Interviewer: The target is 4a-hydroxytetrahydrobiopterin dehydratase from Alphaproteobacteria: MDPICEACLETADPADQKDIDAFTASSKEWMLVVEDNTPKLTKVYKFANFEEAQDYTNKVSRLAEDVGHHPVIVLQWGSVQVTWWSHKIKNIHPLDLILAERCDLAYAETKQIQV

The starting nanobody, numbered sequentially, is: QVQLQESGGGLVQAGGSLRLSCAASGGTSRIYLMAWFRQAPGKAREFAAGIHTLLGTTDYEDSVKGRFTISRDNAKNTMYLQMNSLKPEDTAVYYCAASRRLLLAKLRDPDSYDYWGKGTQVTVSS

The two are predicted to dock like this:
């Protein structure tokens, strides 16, 4: 049985707009978009090739599994698009913002590969 | 308007155990960090243990790692610190702290915390 995911509850409160605005202001490549009347946070990460993109995808997948909350991930040659929102509330939850921040940290680690 | 109430402190012999509780009230749905800090006489307040309420991750000061366990009751907004194998150097006032800061907050940094309890005394005698 997985740990209880507070963001997965239908009664969870969405993120405050001030927190969303602060995040997108400091992390300008994240965009707030609306699809099917649902606000979502999305970002495209670029890589030199498919293997680097795949490695990053695996890091995001591990992060999602550890938390029990999952994004949409689109893996292509040289790019990964990650989209966060909370299905149960059809909105952005504070957890989505934290996980988007963690995705940026994972990207920085991926680009700092040492020989 | 978050109010924090510690309990569970007291006098205990070295090698013993105590469990501290911190009950949070007053608008607790937006508390993202909770932690225990401690201050021994004549020393600066230091981080002991902390928990991120959304991620569930925990962190511990090296001197308490393996002996202290932080946990949280999701339903009651109550944080616990189980302190085992207590040593005289664990003697301190233990403060519960909470933060509503979602981003750029650090578990170990006292400046990340806006709400503090009044503290509970833990005294470990030899």
């Amino acid at each position: 049985m997985d740990p209880i995911c507070e963001a997965c509850l239908e009664t969870a409160d969405p993120a405050d707009q001030k927190d969303i605005d602060a995040f997108t202001a400091s992390s300008k490549e994240w965009m707030l978009v609306v699809e099917d009347n649902t606000p979502k946070l999305t970002k495209v990460y670029k890589f030199a090739n498919f293997e680097e993109a795949q490695d990053y995808t695996n890091k995001v997948s591990r992060l999602a599994e550890d938390v029990g909350h999952h994004p949409v991930i689109v893996l292509q040659w040289g790019s990964v698009q990650v989209t966060w929102w909370s299905h149960k509330i059809k909105n952005i939850h504070p957890l989505d913002l934290i996980l988007a921040e963690r995705c940026d940290l994972a990207y920085a680690e991926t680009k700092q590969i040492q020989v | 308007q978050v109010q924090l109430q510690e309990s569970g402190g007291g006098l205990v012999q070295a090698g013993g155990s105590l469990r501290l509780s911190c009950a949070a009230s007053g608008g607790t749905s937006r508390i993202y960090l909770m932690a225990w800090f401690r201050q021994a006489p004549g020393k600066a307040r230091e981080f002991a243990a902390g928990i991120h309420t959304l991620l569930g991750t925990t962190d511990y000061e090296d001197s308490v790692k393996g002996r202290f366990t932080i946990s949280r009751d999701n339903a009651k907004n109550t944080m616990y610190l189980q302190m085992n194998s207590l040593k005289p150097e664990d003697t301190a006032v233990y403060y519960c702290a909470a933060s509503r800061r979602l981003l750029l907050a650090k578990l170990r940094d006292p400046d990340s915390y806006d709400y503090w309890g009044k503290g509970t005394q833990v005294t470990v005698s030899s």

Where is the site?

Designer: Mainly on the target helix carrying Pro94, Leu95, Leu97 and Ile98, which meets leucines from the binder's CDR2 and CDR3 loops. Every structure and outcome here is a model's prediction, not a laboratory measurement. Each round edits the parent, the best binder so far.

Interviewer: Assume methionine in place of Arg30 and asparagine in place of Leu55. Is binding predicted to drop?

Designer: Yes, predicted to drop sharply. Arg30 in CDR1 forms a salt bridge with target Asp16 and a hydrogen bond to Pro14's backbone, while Leu55 in CDR2 covers target Ile98. With both replaced, no reliable pose emerges.

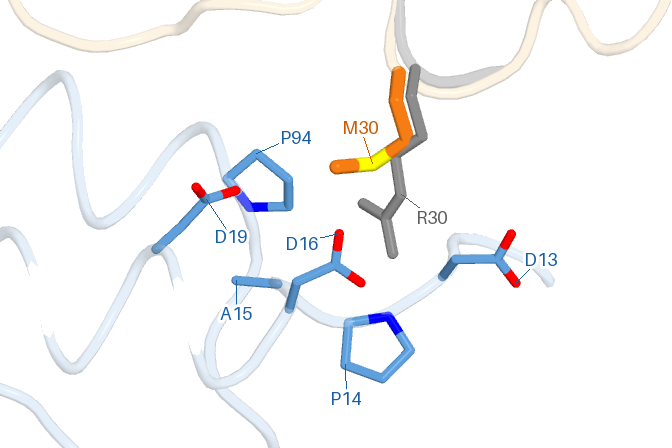
Methionine (orange) in place of Arg30 (gray) is overlaid on the parent's pose near target Pro14 and Asp16 (blue). In every panel, a dashed line is a polar contact in that particular model; some don't hold up in repeat predictions, and the text doesn't count them.

Interviewer: Is the interaction expected to be reinforced by threonine in place of Arg30 and glycine in place of Tyr32?

Designer: No, it's expected to be badly undermined. Threonine lacks arginine's charge and reach, and glycine removes the ring resting on target Pro94. The binder's placement becomes uncertain.

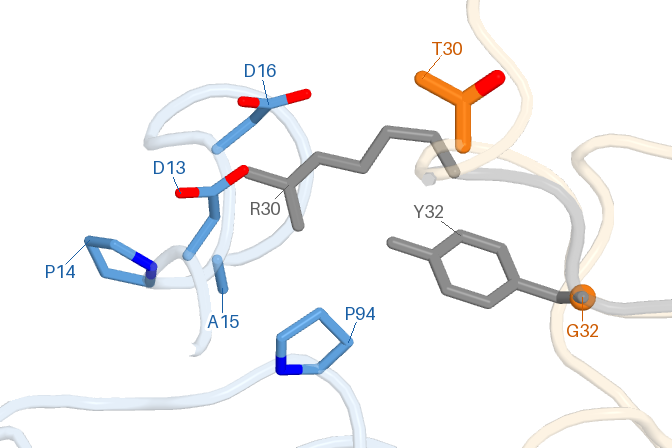
Threonine and glycine in place of Arg30 and Tyr32 are overlaid on the parent's pose near target Asp16 and Pro94.

Interviewer: Is methionine in place of Tyr32 predicted to give tighter binding, and so be worth synthesizing?

Designer: No, it's predicted to bind worse. There is no dependable pose, but target Pro94 may prefer a flat ring to a flexible chain.

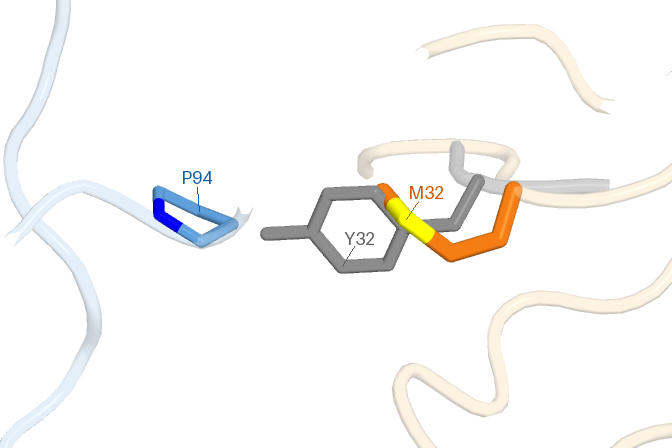
Methionine in place of Tyr32 appears with target Pro94.

Interviewer: Do isoleucine in place of Leu54 and phenylalanine in place of Leu104 leave the modelled affinity unchanged?

Designer: No, predicted affinity increases, and both carry forward. Ile54 keeps target Pro94 and Leu95 and adds Ile98. Phe104 lies against target Glu101, which leucine only grazes, and Tyr32 gains a hydrogen bond to target Asp19. Fuller packing from either edit could be responsible.

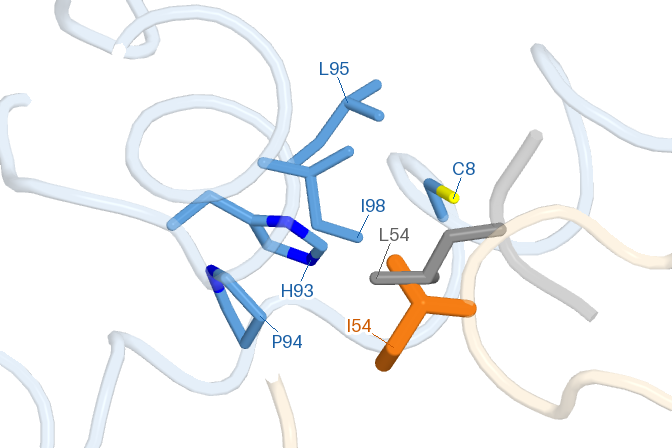
Isoleucine in place of Leu54 appears with target Pro94, Leu95 and Ile98.

Interviewer: Would asparagine in place of His52 and arginine in place of Thr57 be a gain or a loss?

Designer: A predicted loss. Position 52 skims target Ile98 either way. Thr57 has no steady partner, but arginine there approaches target Arg102, suggesting repulsion. Tyr32's hydrogen bond also goes.

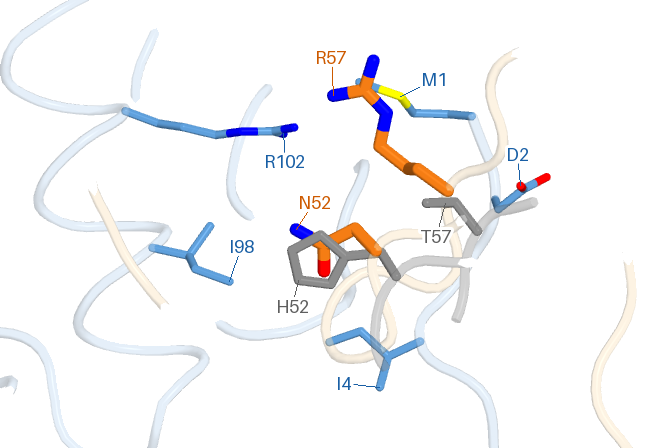
Asparagine and arginine in place of His52 and Thr57 appear with target Ile98 and Arg102.

Interviewer: Assume isoleucine in place of Leu55. Is binding predicted to drop?

Designer: Yes, predicted to drop. Both side chains meet target Ile98, so the contacts don't explain it.

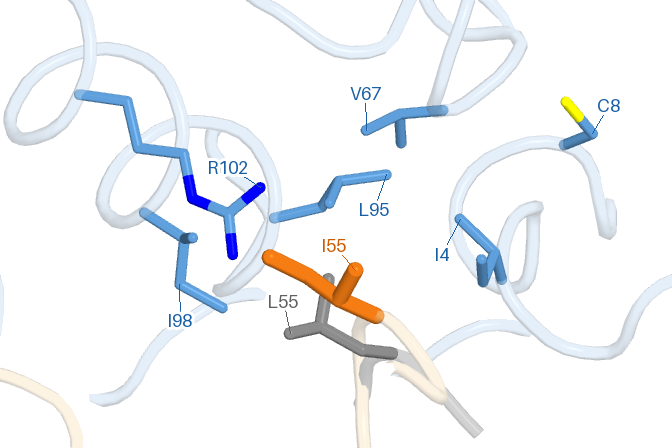
Isoleucine in place of Leu55 appears with target Ile98.

Interviewer: Are glutamate in place of Tyr32 and asparagine in place of His52 expected to reinforce the interaction?

Designer: No, it's expected to be severely undermined, with no settled pose. His52 has little contact to lose. Tyr32 meets target Pro94 and Asp19, and glutamate could repel that aspartate.

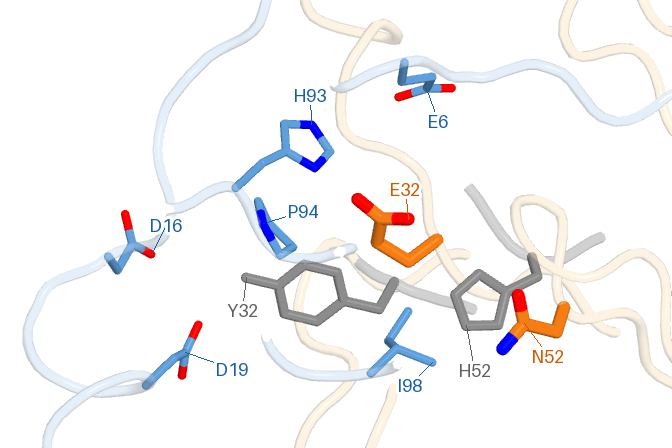
Glutamate and asparagine in place of Tyr32 and His52 appear with target Asp19, Pro94 and Ile98.

Interviewer: Is asparagine in place of Leu55 worth making alone?

Designer: No, it's predicted to bind far worse. This edit suffices to unsettle the pose, plausibly because a polar amide covers target Ile98 poorly.

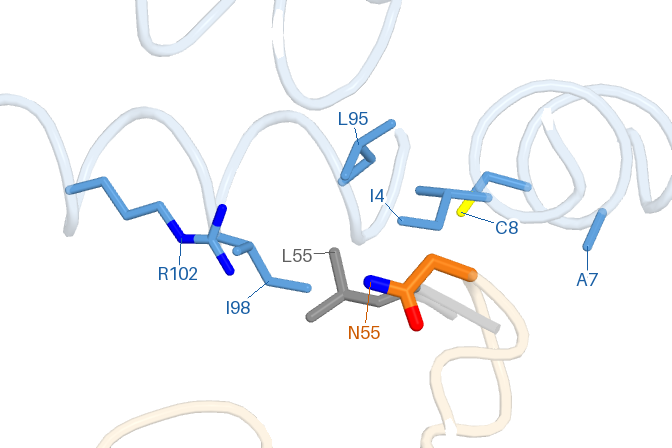
Asparagine in place of Leu55 is overlaid on the parent's pose near target Ile98.

Interviewer: Do glutamine in place of Ser29 and tryptophan in place of Leu55 leave the computed affinity intact?

Designer: No, predicted affinity drops steeply, and placement is unreliable. Ser29 has no steady contact, so I suspect tryptophan is too bulky beside target Ile98.

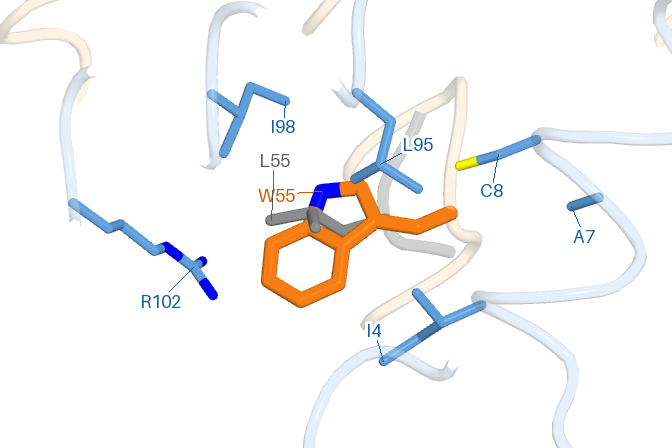
Tryptophan in place of Leu55 is overlaid on the parent's pose near target Ile98.

Interviewer: Proline in place of Ile54 and aspartate in place of Leu103: gain or loss?

Designer: A large predicted loss, without a convincing pose. Proline may distort CDR2 where it meets the target helix. Leu103 in CDR3 touches target Phe23, Ile98 and Glu101, greasy and acidic company that should suit aspartate poorly.

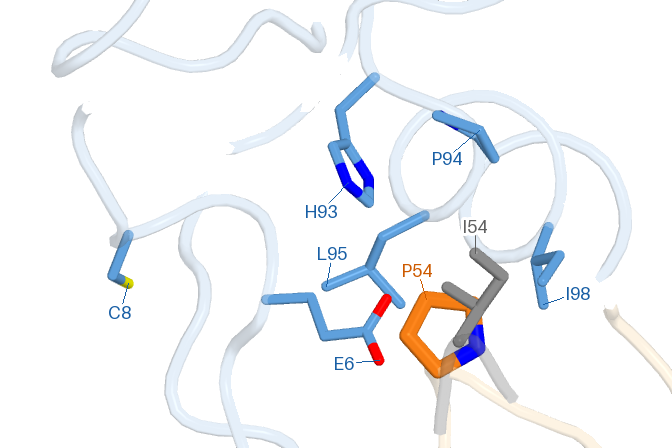
Proline in place of Ile54 appears with target Pro94, Leu95 and Ile98.

Interviewer: Assume valine in place of Ile54 and arginine in place of Leu102. Does predicted binding fall?

Designer: Yes, it's predicted to fall a long way, leaving the pose uncertain. Valine shortens a packing side chain. Leu102 nestles among target Asp19, Pro94, Leu97 and Ile98, a mostly nonpolar spot where burying arginine may be costly.

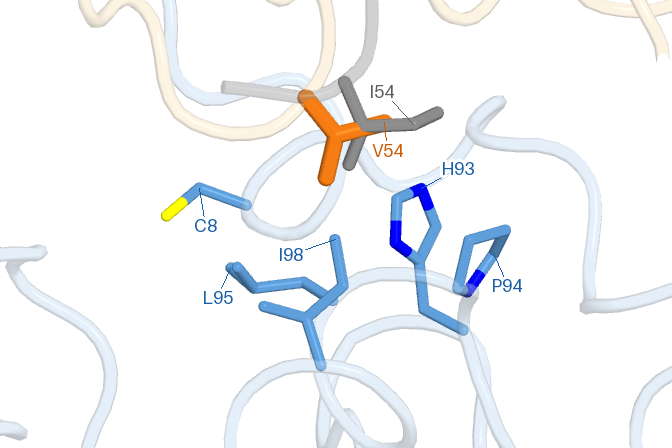
Valine in place of Ile54 appears with target Pro94, Leu95 and Ile98.

Interviewer: Would methionine in place of Leu55 and phenylalanine in place of Leu102 reinforce the modelled interaction?

Designer: No, it's expected to be greatly undermined. Both leucines touch target Ile98, and their hydrophobic replacements yield no trustworthy pose, suggesting shape matters too.

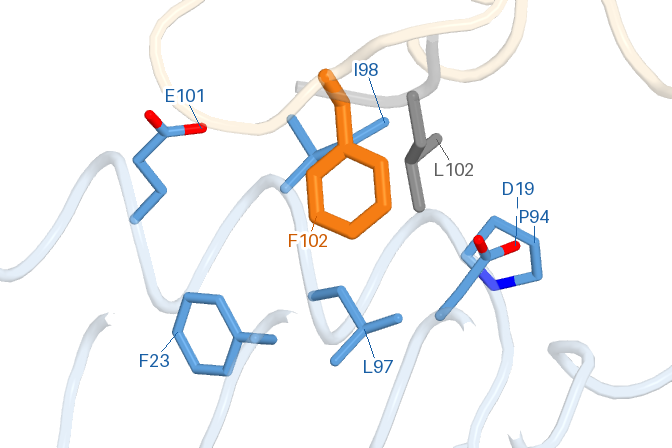
Phenylalanine in place of Leu102 appears with target Pro94, Leu97 and Ile98.

Interviewer: Is leucine in place of Ile54, with proline in place of Leu55, worth synthesizing?

Designer: No, it's predicted to bind worse. Position 54 trades target Pro94 and Leu95 for Glu6 and His93, and position 55 leaves target Ile98 for Val67. Binder Leu103 also loses Ile98, and Tyr32 its hydrogen bond, suggesting a wider disturbance.

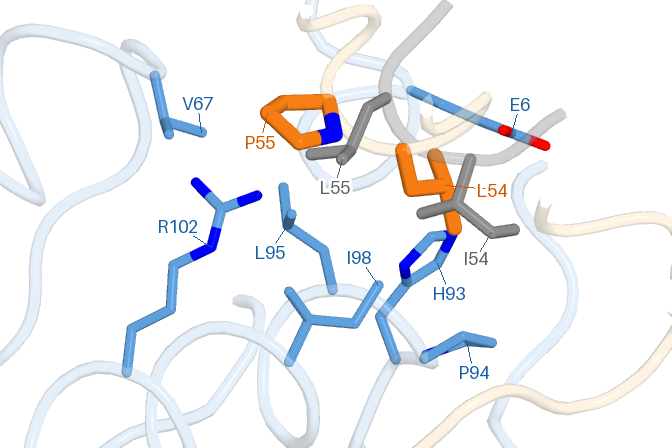
Leucine and proline in place of Ile54 and Leu55 appear with target Val67, His93 and Ile98.

Interviewer: Do methionine in place of Leu103 and phenylalanine in place of Lys106 leave the modelled affinity intact?

Designer: No, predicted affinity actually rises greatly, and both join the parent. Met103 keeps target Phe23, Ile98 and Glu101 and adds Leu97, perhaps through its flexibility. Position 106 has no steady contact before or after. The pose shifts: CDR2 gains packing with target Ile4, Ile98 and Leu99, while Ile54 leaves target Pro94, and Arg30 and Tyr32 lose hydrogen bonds. Neither edit can be credited alone.

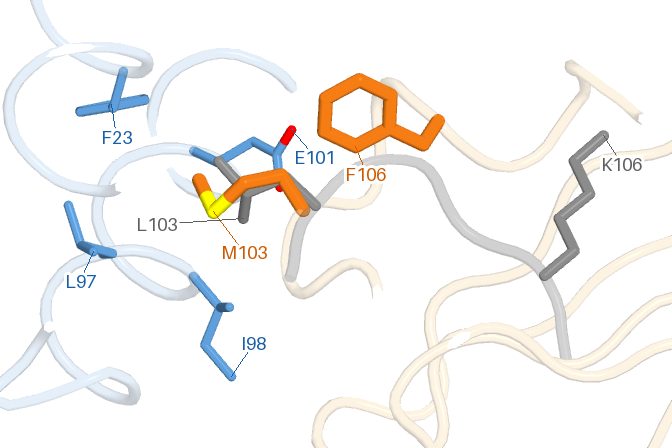
Methionine and phenylalanine in place of Leu103 and Lys106 appear with target Phe23 and Leu97.

Interviewer: Glutamate in place of Leu55 and threonine in place of Leu102: gain or loss?

Designer: A heavy predicted loss, with no clear placement. The parent's Leu55 meets target Ile98, Leu99 and Arg102, and its Leu102 meets target Pro94, Leu97 and Ile98. Polar replacements probably spoil that packing.

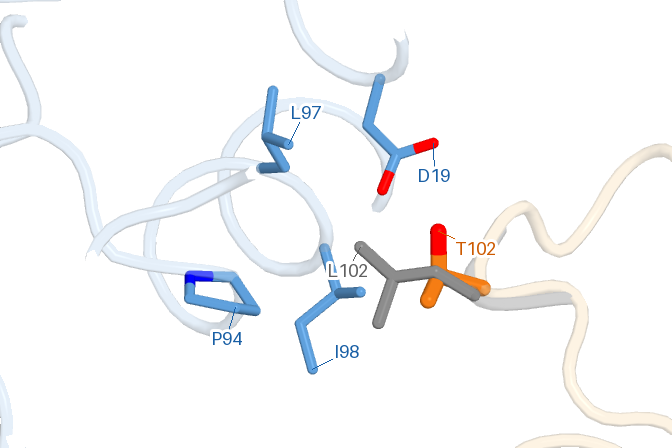
Threonine in place of Leu102 is overlaid on the parent's pose near target Pro94 and Leu97.

Interviewer: Assume proline in place of Leu102. Is binding predicted to drop?

Designer: No, it's predicted to rise greatly, so proline stays. It keeps leucine's three partners and adds target Asp19, and its compact ring may brace CDR3. The pose shifts, bringing Ser29 against target Met1 and Glu6, and Arg30 against Glu6. Some packing goes, including Leu55 with target Leu99 and Met103 with target Ile98.

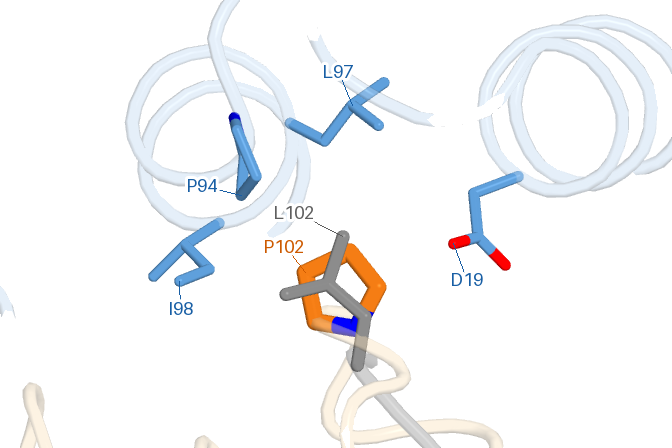
Proline in place of Leu102 appears with target Asp19, Pro94, Leu97 and Ile98.

Interviewer: Is the interaction expected to be reinforced by glycine in place of Leu55 and tyrosine in place of Phe106?

Designer: No, it's expected to be undermined. Either ring at 106 only brushes target Asp19 and Ala22. Glycine gives up packing against target Ile98 and Arg102, and new CDR2 hydrogen bonds to that arginine apparently don't compensate.

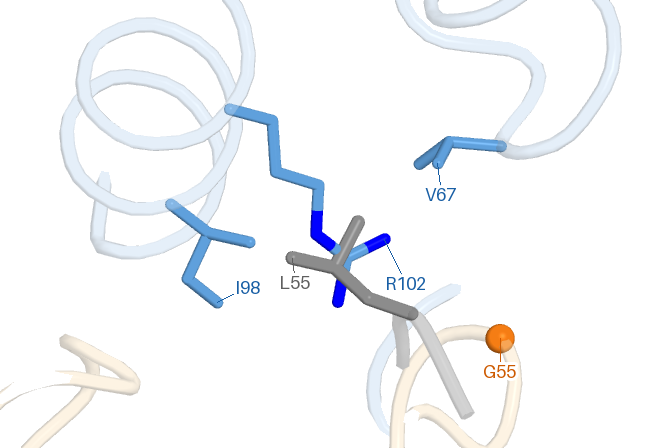
Glycine in place of Leu55 appears with target Ile98 and Arg102.

Interviewer: Is phenylalanine in place of both Ser29 and Arg30 worth making?

Designer: No, it's predicted to bind far worse. Position 29 loses target Met1 and Glu6. Phe30 touches target Cys8 but cannot supply arginine's salt bridge to Glu6 or hydrogen bonds to the Asp13 and Pro14 backbone. Packing against target Pro3 and Ile4 also suffers.

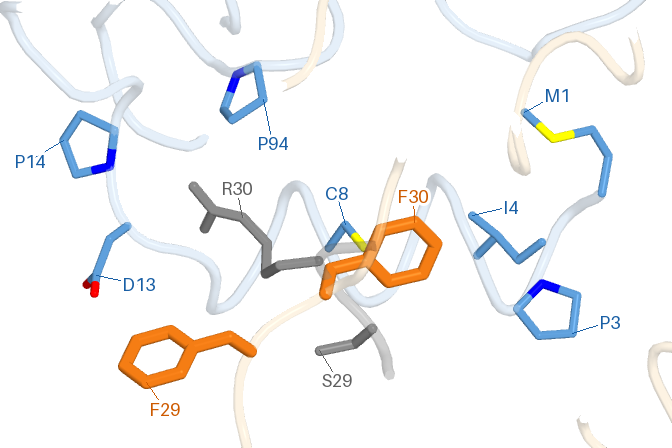
Phenylalanines in place of Ser29 and Arg30 appear with target Met1, Cys8 and Pro14.

Interviewer: Which design comes out best?

Designer: The one with Ile54, Pro102, Met103, Phe104 and Phe106, which has a confidently modelled interface and is predicted to bind far better than the start: QVQLQESGGGLVQAGGSLRLSCAASGGTSRIYLMAWFRQAPGKAREFAAGIHTILGTTDYEDSVKGRFTISRDNAKNTMYLQMNSLKPEDTAVYYCAASRRPMFAFLRDPDSYDYWGKGTQVTVSS

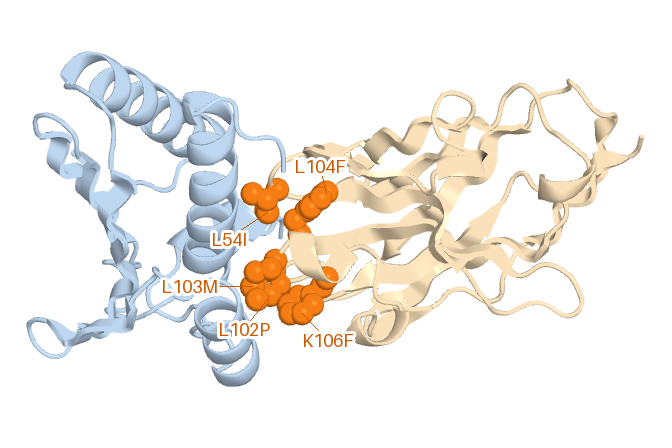
The final complex shows the target in pale blue and the binder in pale orange, with changed side chains as orange spheres.

Interviewer: What does this target want from a binder?

Designer: The predictions favor closely fitted nonpolar side chains around target Pro94, Leu95, Leu97 and Ile98. In the binder, that means isoleucine at 54, leucine at 55, proline at 102 and methionine at 103, though the gains at 54 and 103 come from paired edits.

Around that core, they favor Tyr32's ring against target Pro94, and Arg30 reaching target Glu6 and the backbone of Asp13 and Pro14. Binder Arg101 pairs with target Asp19, although close to the like-charged Lys18, and the backbone of binder Phe104 and Ala105 hydrogen-bonds to target Glu101.

They disfavor polar or bulky aromatic residues at binder positions 55 and 102, losing Arg30 or Tyr32, and probably positive charge near target Arg102. At 55, even isoleucine is predicted to be a poorer choice than leucine.